# Mutating a minibinder against an HxlR family regulator

The target is an HxlR family transcriptional regulator from Chryseobacterium soli.

Target sequence: METAENKLLPTTSECNHALKNVLDAMYVLNGRWKLALILCLVQSSKRFNEIQKEMTGISPKVLSNELKDLELNFFVERKVFPTTPVTILYQATAYTHTLKNVLSELSAWGEQHRNKIKETM

Starting binder, 68 residues: SEESSKKSKALVQMFLKIQDRLDAQMEKEIEEVRKEFGGDEAKAKILAVKMKYQMPKLAVLDVLMNLQ

Co-folded model of the target and the binder:
């Protein structure tokens, strides 16, 4: 049961929810390969073998699993073209730009804060 | 193209090299936590170290994506 005074302070549940959101943001692309794959695929769409050549040291099984994970998280899309033989291309999605927005806001705040510190010098 | 693919591979290799250095630093910090703490306290501190090192990786990614 919450009173008006309880609404001045967040509940334990609201605090835990906010913490989970921050942790999810920090871990969404965890692992050795996911960030490198995003970098690789923002350059151009590519076939599986082309990705593997650029990602020195990745096995086909690991690459396949990482691409599936990135698809599930909306960072990568797999496109199938009805050529002979079938052409399969992977590419970074527009959703990838949401990461850039977060980093841009953090960078802007950091600059603002540095400038605030310089004002006291 | 061959030139575009070569640039892409170079950017990916640069990222992986920087990430390997960050991961090595992270593993050293995790090892120090394990020497000093145990149980649930160690688990919490290890999670915090992992979070600490994810941000620099994202920053490097952003920089390299902008060098297109």
């Amino acid at each position: 049961m919450e009173t008006a005074e309880n609404k001045l302070l967040p509940t334990t549940s609201e605090c835990n929810h906010a913490l989970k959101n921050v942790l999810d943001a920090m871990y969404v692309l965890n692992g050795r390969w996911k960030l490198a794959l995003i970098l690789c695929l923002v350059q151009s769409s590519k076939r599986f073998n082309e990705i593997q050549k650029e990602m020195t040291g990745i096995s086909p099984k690991v690459l396949s699993n990482e691409l599936k994970d990135l698809e599930l998280n909306f960072f990568v899309e797999r496109k199938v073209f009805p050529t002979t033989p079938v052409t399969i291309l992977y590419q970074a999605t527009a959703y990838t730009h949401t990461l850039k927005n977060v980093l841009s806001e953090l960078s802007a705040w950091g600059e603002q804060h540095r400038n605030k510190i310089k004002e006291t010098m | 193209s061959e030139e575009s693919s070569k640039k892409s591979k170079a950017l990916v290799q640069m990222f992986l090299k920087i990430q390997d250095r960050l991961d090595a630093q992270m593993e050293k910090e995790i090892e120090e936590v394990r020497k000093e703490f145990g149980g649930d306290e160690a688990k919490a501190k290890i999670l915090a170290v992992k979070m600490k090192y994810q941000m620099p990786k994202l920053a490097v990614l952003d920089v390299l994506m902008n060098l297109q």

All structures and rankings here are computed predictions, and none has been checked by experiment.

## Mutant 1

The starting binder receives isoleucine in place of Leu47, alanine in place of Met51 and lysine in place of Pro56, and ranks higher. The old side chains at 47 and 51 pack against target Tyr27, which their replacements only graze. Position 56 has no lasting target contact either way, so the contacts do not explain the gain. Removing a proline may steady the second helix, though that change is not tested alone. This mutant becomes the baseline.

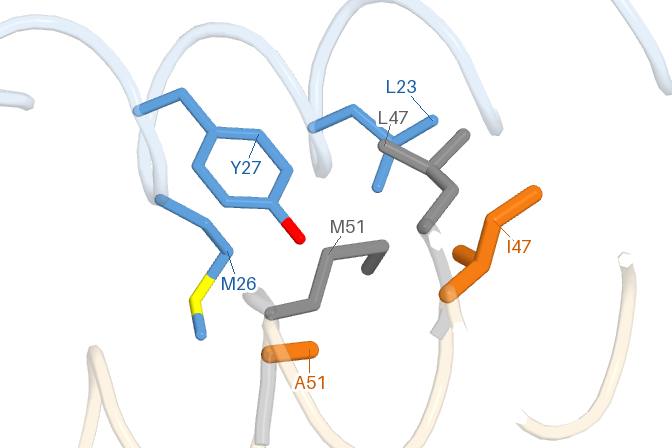
Alanine in place of Met51 and isoleucine in place of Leu47 beside target Leu23, Met26 and Tyr27, with old side chains gray, new ones orange and target residues blue. In every panel, a dashed line is a polar contact in that particular model; the text follows the consensus of the predictions, so the two can differ.

## Mutant 2

With leucine in place of Phe15, proline in place of Ala51, leucine in place of Gln54 and phenylalanine in place of Leu61, the design ranks lower. Leu15 keeps the same partners, and Phe61 reaches further, to target Ile38, Leu99 and Leu103. However, Leu54 cannot hydrogen-bond to the backbone of target Met26, and proline may distort the helix. The baseline stands.

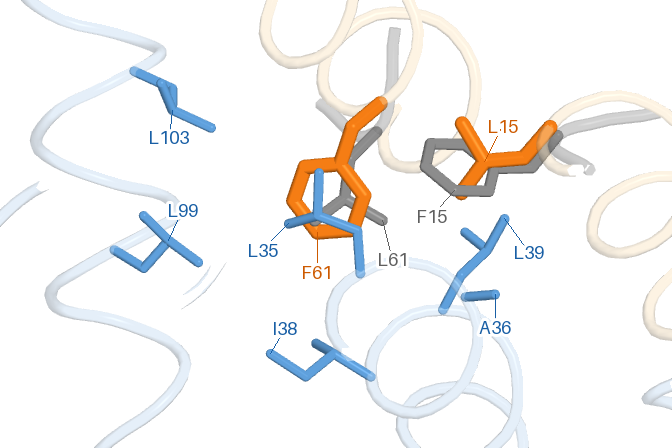
Phenylalanine in place of Leu61 and leucine in place of Phe15, with target Leu35, Ala36, Ile38, Leu39, Leu99 and Leu103.

## Mutant 3

Aspartate in place of Ser8, leucine in place of Val12, isoleucine in place of Leu16 and tryptophan in place of Gln54 give a lower rank. Asp8 loses the serine's hydrogen bonds to target Lys46 and Glu54, and Ile16 no longer rests on target Trp33. Leu12 and Trp54 find additional hydrophobic partners, apparently without making up the difference.

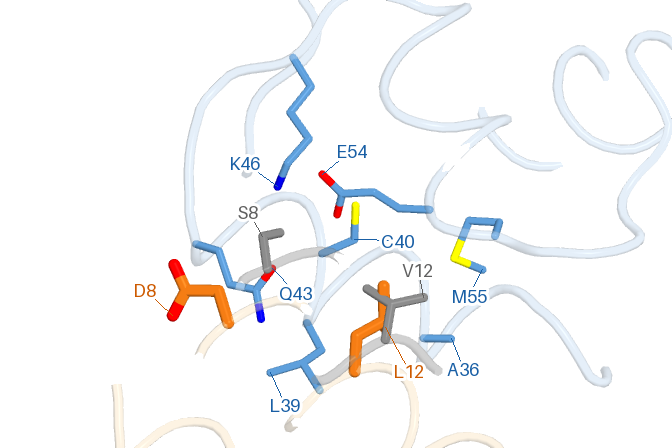
Leucine in place of Val12 and aspartate in place of Ser8, near target Leu39, Cys40, Gln43, Lys46 and Glu54.

## Mutant 4

This mutant has arginine in place of Lys28, methionine in place of Gln54 and threonine in place of Asp62. Its rank is about level with the baseline, which stays. Position 28 remains off the interface. Met54 trades a backbone hydrogen bond for packing on target Leu29, while Thr62 keeps target Leu103 but drops the salt bridge to target Lys100. Neither polar link seems essential.

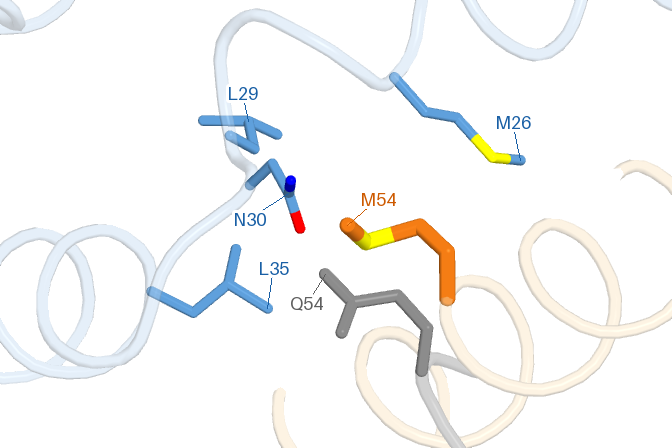
Methionine in place of Gln54, beside target Met26, Leu29, Asn30 and Leu35.

## Mutant 5

Alanine in place of Lys9, isoleucine in place of Phe15 and serine in place of Asp20 send the design far lower. Ala9 and Ile15 keep their partners, though with smaller side chains. The clearest loss is the salt bridge from binder Asp20 to target Arg32, which short, neutral serine cannot replace.

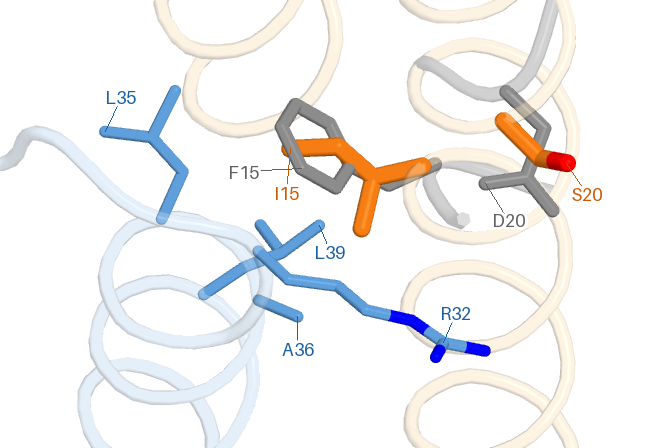
Isoleucine in place of Phe15 and serine in place of Asp20, with target Arg32, Leu35, Ala36 and Leu39.

## Mutant 6

The mutations are glycine in place of Ser5, lysine in place of Phe15, serine in place of Asp62 and methionine in place of Leu64. The mutant ranks far lower, and its placement on the target is too uncertain to read contacts. One plausible cause is the charge introduced where Phe15 covers the nonpolar target residues Leu35, Ala36 and Leu39.

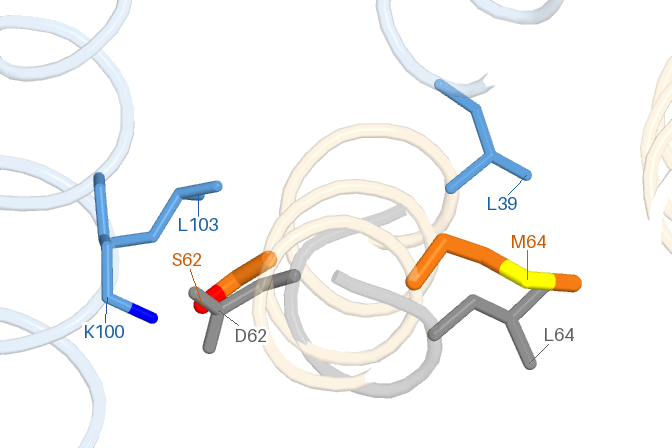
Serine in place of Asp62 and methionine in place of Leu64, laid onto the baseline's pose near target Leu39, Lys100 and Leu103.

## Mutant 7

Methionine in place of Gln54, leucine in place of Met55, methionine in place of Asp62 and lysine in place of Leu64 yield a higher rank. Met62 gives up the salt bridge and lies along target Leu99, Lys100 and Leu103, a surface that suits a flexible nonpolar chain. Met54 packs on target Leu29, and Leu55 leaves target Met26 to brush Val102, Leu103 and Leu106. Lys64 still meets target Leu39, presumably through its hydrocarbon stem.

Met54 also appears in the level-ranking mutant 4, which points toward the other mutations or the combination as the source of the gain. All four carry forward into the new baseline.

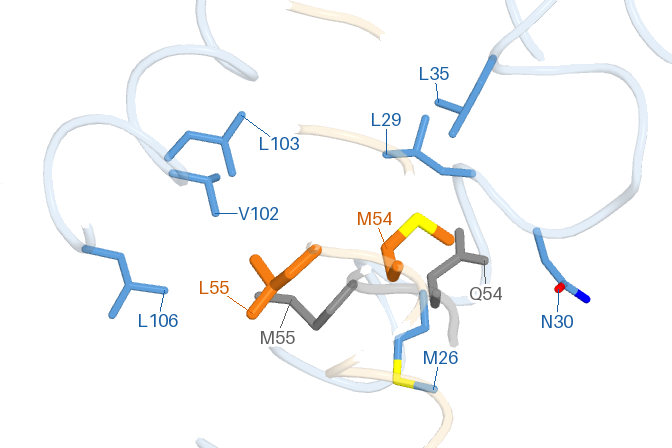
Methionine in place of Gln54 and leucine in place of Met55, with target Met26, Leu29, Val102, Leu103 and Leu106.

## Mutant 8

Given valine in place of Ile30, lysine in place of Ala42 and leucine in place of Lys64, the binder ranks lower. Positions 30 and 42 stay clear of the target, and the restored Leu64 packs on target Leu39 as lysine does. Elsewhere, binder Leu11 loses target Leu39 and binder Ala59 loses target Leu103, but the mutated residues' own contacts offer no explanation.

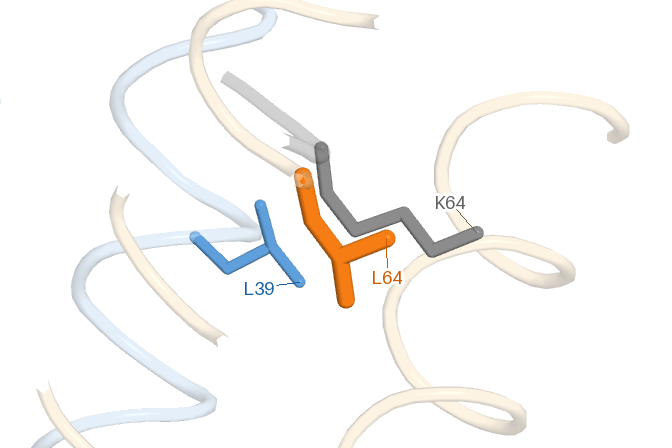
Leucine in place of Lys64, next to target Leu39.

## Mutant 9

Tryptophan in place of Lys9, methionine in place of Gln13 and valine in place of Met54 rank far lower together. Trp9 still touches target Glu54 but brings no positive charge to complement it, and Met13 forfeits the hydrogen bond to target Thr56. Val54 packs on target Met26 and Leu29, although valine is less suited to a helix than methionine.

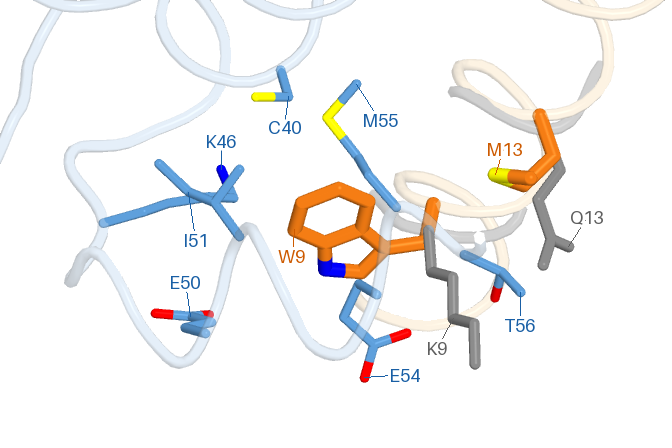
Tryptophan in place of Lys9 and methionine in place of Gln13, near target Lys46, Glu54, Met55 and Thr56.

## Mutant 10

Here the binder takes arginine in place of Lys9, methionine in place of Phe15, glutamate in place of Met54 and tyrosine in place of Leu55. It falls far lower. Arg9 and Met15 retain their partners, and Tyr55 settles on target Leu103 and Leu106. Glu54 of the binder loses target Leu29 and puts a charge against target Met26, a likely cost. Since Arg9 preserves the positive charge, charge at position 9 is evidently not enough to hold the rank.

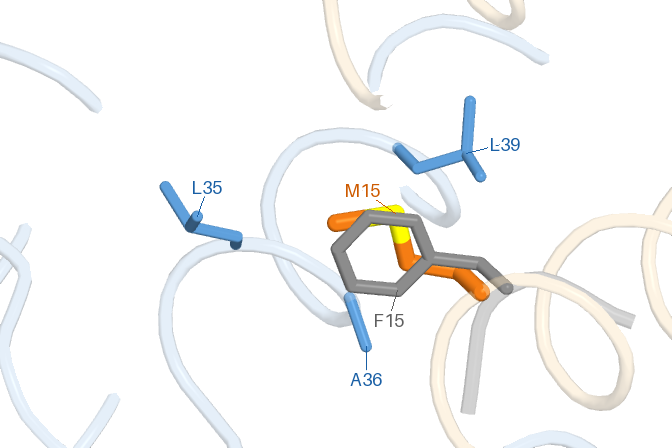
Methionine in place of Phe15, facing target Leu35, Ala36 and Leu39.

## Mutant 11

A far lower rank follows from tryptophan in place of Leu16, histidine in place of Lys50, valine in place of Ala51 and phenylalanine in place of Met62. Trp16 hydrogen-bonds to the backbone of target Arg32 and extends to target Met55 and Thr56, while Phe62 keeps methionine's partners. His50 only skims target Met26, where lysine packs. These contacts hardly account for the drop, though the larger side chains may hold the helices off the target.

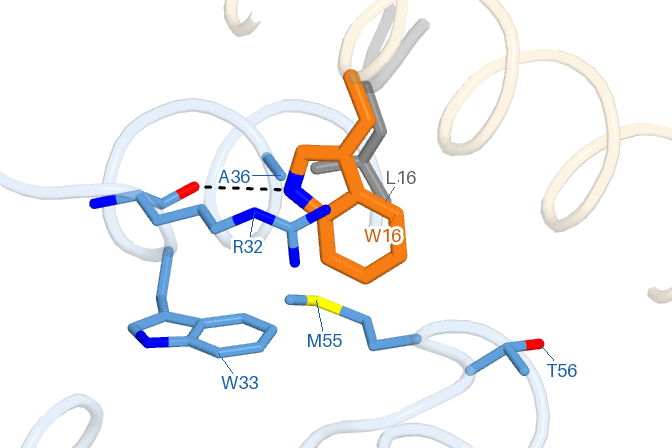
Tryptophan in place of Leu16, among target Arg32, Trp33, Ala36, Met55 and Thr56.

## Mutant 12

With glutamine in place of Phe15, threonine in place of Ile47 and arginine in place of Lys64, the mutant ranks far lower. Gln15 loses target Leu35, and Thr47 gives up isoleucine's packing on target Leu19 and Leu23. Arg64 stays on target Leu39. Polar groups at two hydrophobic sites are a likely explanation.

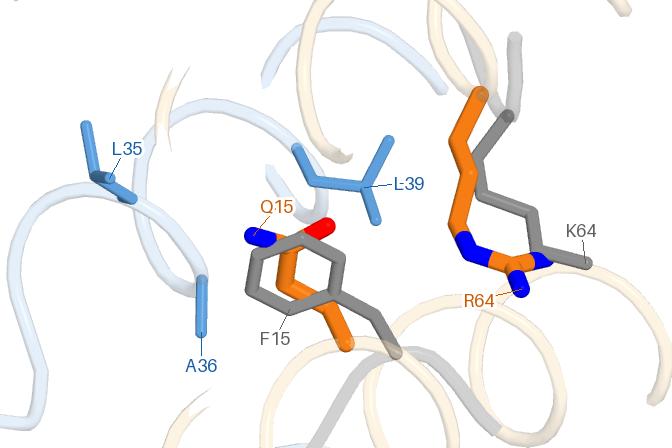
Glutamine in place of Phe15 and arginine in place of Lys64, with target Leu35, Ala36 and Leu39.

## Mutant 13

Phenylalanine in place of Lys9, phenylalanine in place of Leu11 and tyrosine in place of Asp20 leave the design far lower. Phe9 remains on target Glu54, while Phe11 moves from target Leu39 to Gln43. Tyr20 makes no lasting contact, so the salt bridge to target Arg32 disappears, as in mutant 5. Both mutants also alter Lys9, so the bridge's share of the loss is uncertain.

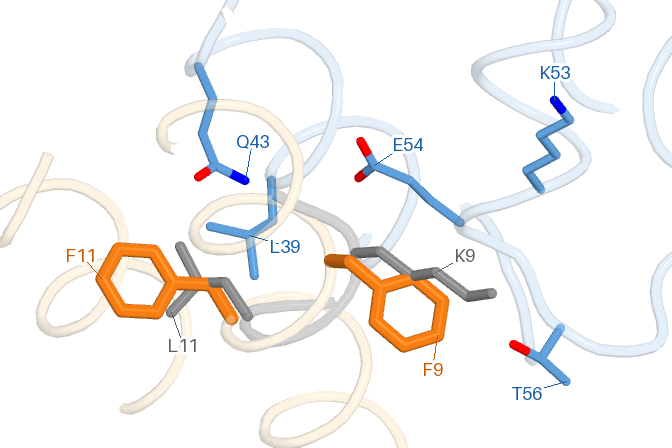
Phenylalanine in place of both Lys9 and Leu11, near target Leu39, Gln43, Lys53, Glu54 and Thr56.

## Mutant 14

This design carries asparagine in place of Leu55, tyrosine in place of Leu58 and isoleucine in place of Met62, and ranks far lower. Asn55 leaves the interface, Tyr58 exchanges target Leu99 for Leu35, and the shorter Ile62 retains only target Leu103. The second helix thus covers less of the patch around target Leu99, which may underlie the decline.

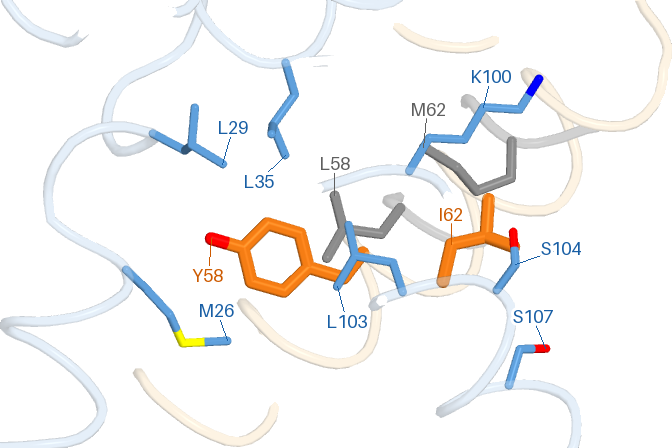
Tyrosine in place of Leu58 and isoleucine in place of Met62, with target Leu29, Leu35, Lys100 and Leu103.

## Mutant 15

Alanine in place of Ile47, isoleucine in place of Ala51, arginine in place of Leu55 and arginine in place of Lys64 produce a far lower rank. No reliable binding arrangement is predicted. Judging from the baseline, Ala47 would remove packing on target Leu19 and Leu23, and Arg55 would bring a charge toward target Val102, Leu103 and Leu106.

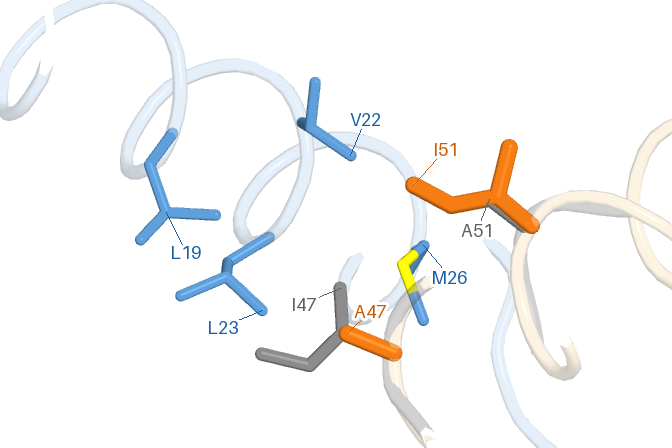
Alanine in place of Ile47 and isoleucine in place of Ala51, overlaid on the baseline's pose by target Leu19, Val22, Leu23 and Met26.

## Mutant 16

The binder ranks far lower with phenylalanine in place of Lys50, arginine in place of Leu58 and glutamate in place of Leu61. Its position on the target is again uncertain. In the baseline, Leu58 rests on target Leu99 and Leu103, and Leu61 on target Leu35 and Leu39. Burying charges among those leucines is probably costly.

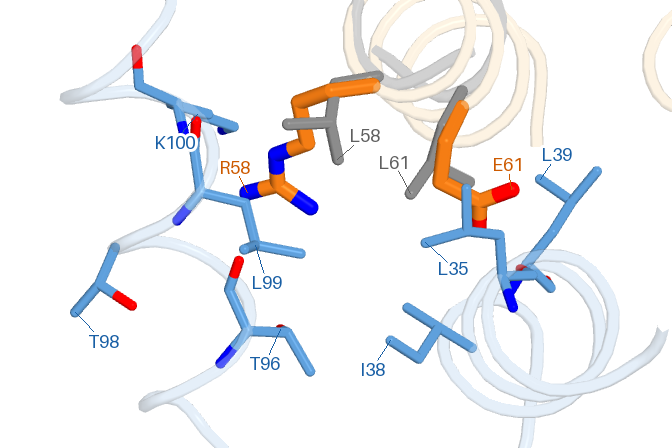
Arginine in place of Leu58 and glutamate in place of Leu61, set onto the baseline's pose near target Leu35, Ile38, Leu39 and Leu99.

## Mutant 17

Tyrosine in place of Phe15, phenylalanine in place of Leu16, glutamate in place of Gln19 and phenylalanine in place of Ile47 rank far lower, with no dependable model of the complex. Glutamate lacks the amide with which Gln19 can donate a hydrogen bond to the backbone of target Arg32. The three larger side chains may also crowd sites that are already filled.

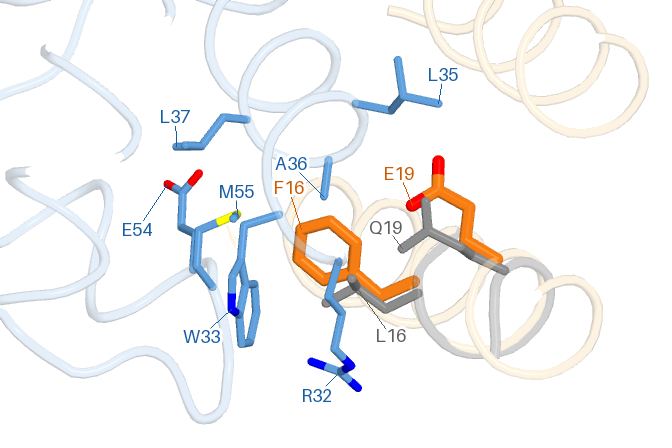
Phenylalanine in place of Leu16 and glutamate in place of Gln19, superposed on the baseline's pose beside target Arg32, Trp33, Leu35 and Ala36.

## What the predictions favor

The best design is mutant 7, which includes the mutations of mutant 1. It ranks far higher than the start, and its interface is predicted with confidence.

Final sequence: SEESSKKSKALVQMFLKIQDRLDAQMEKEIEEVRKEFGGDEAKAKIIAVKAKYMLKKLAVLMVKMNLQ

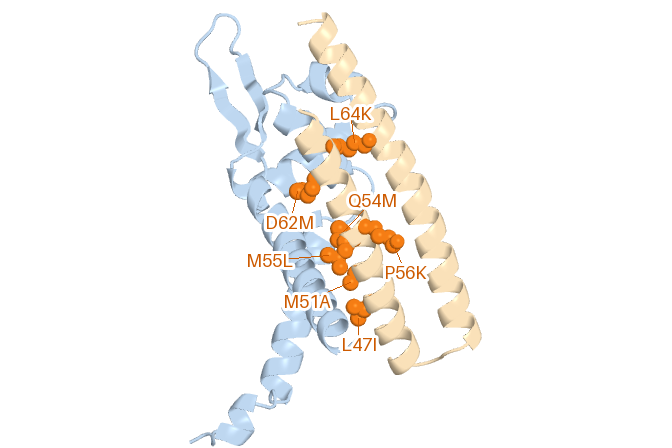
The final complex, with the target pale blue, the binder pale orange and side chains that differ from the start as orange spheres.

Because mutations always come in groups, preferences at individual positions are inferences. On the binder's first helix, the predictions favor Phe15 over target Leu35, Ala36 and Leu39, and Leu16 against target Trp33 and Ala36. Every mutant that replaces either ranks lower. Polar residues flank this core: Ser8 and Lys9 by target Glu54, Gln13 at target Thr56, and Gln19 and Asp20 at target Arg32.

On the second helix, they favor nonpolar side chains without rings: Ile47 on target Leu19 and Leu23, Met54 on target Leu29, Leu58 and Met62 on target Leu99 and Leu103, and Leu61 on target Leu35 and Leu39. The best design also has a small alanine at 51, leucine at 55, and lysine at 56 and 64.

The changes to avoid are polar or charged groups at binder positions 15, 47, 55, 58 and 61, proline within the second helix, and loss of the acid facing target Arg32. Added aromatic bulk is disfavored too: every mutant that introduces a ring ranks lower, even when it reaches more of the target.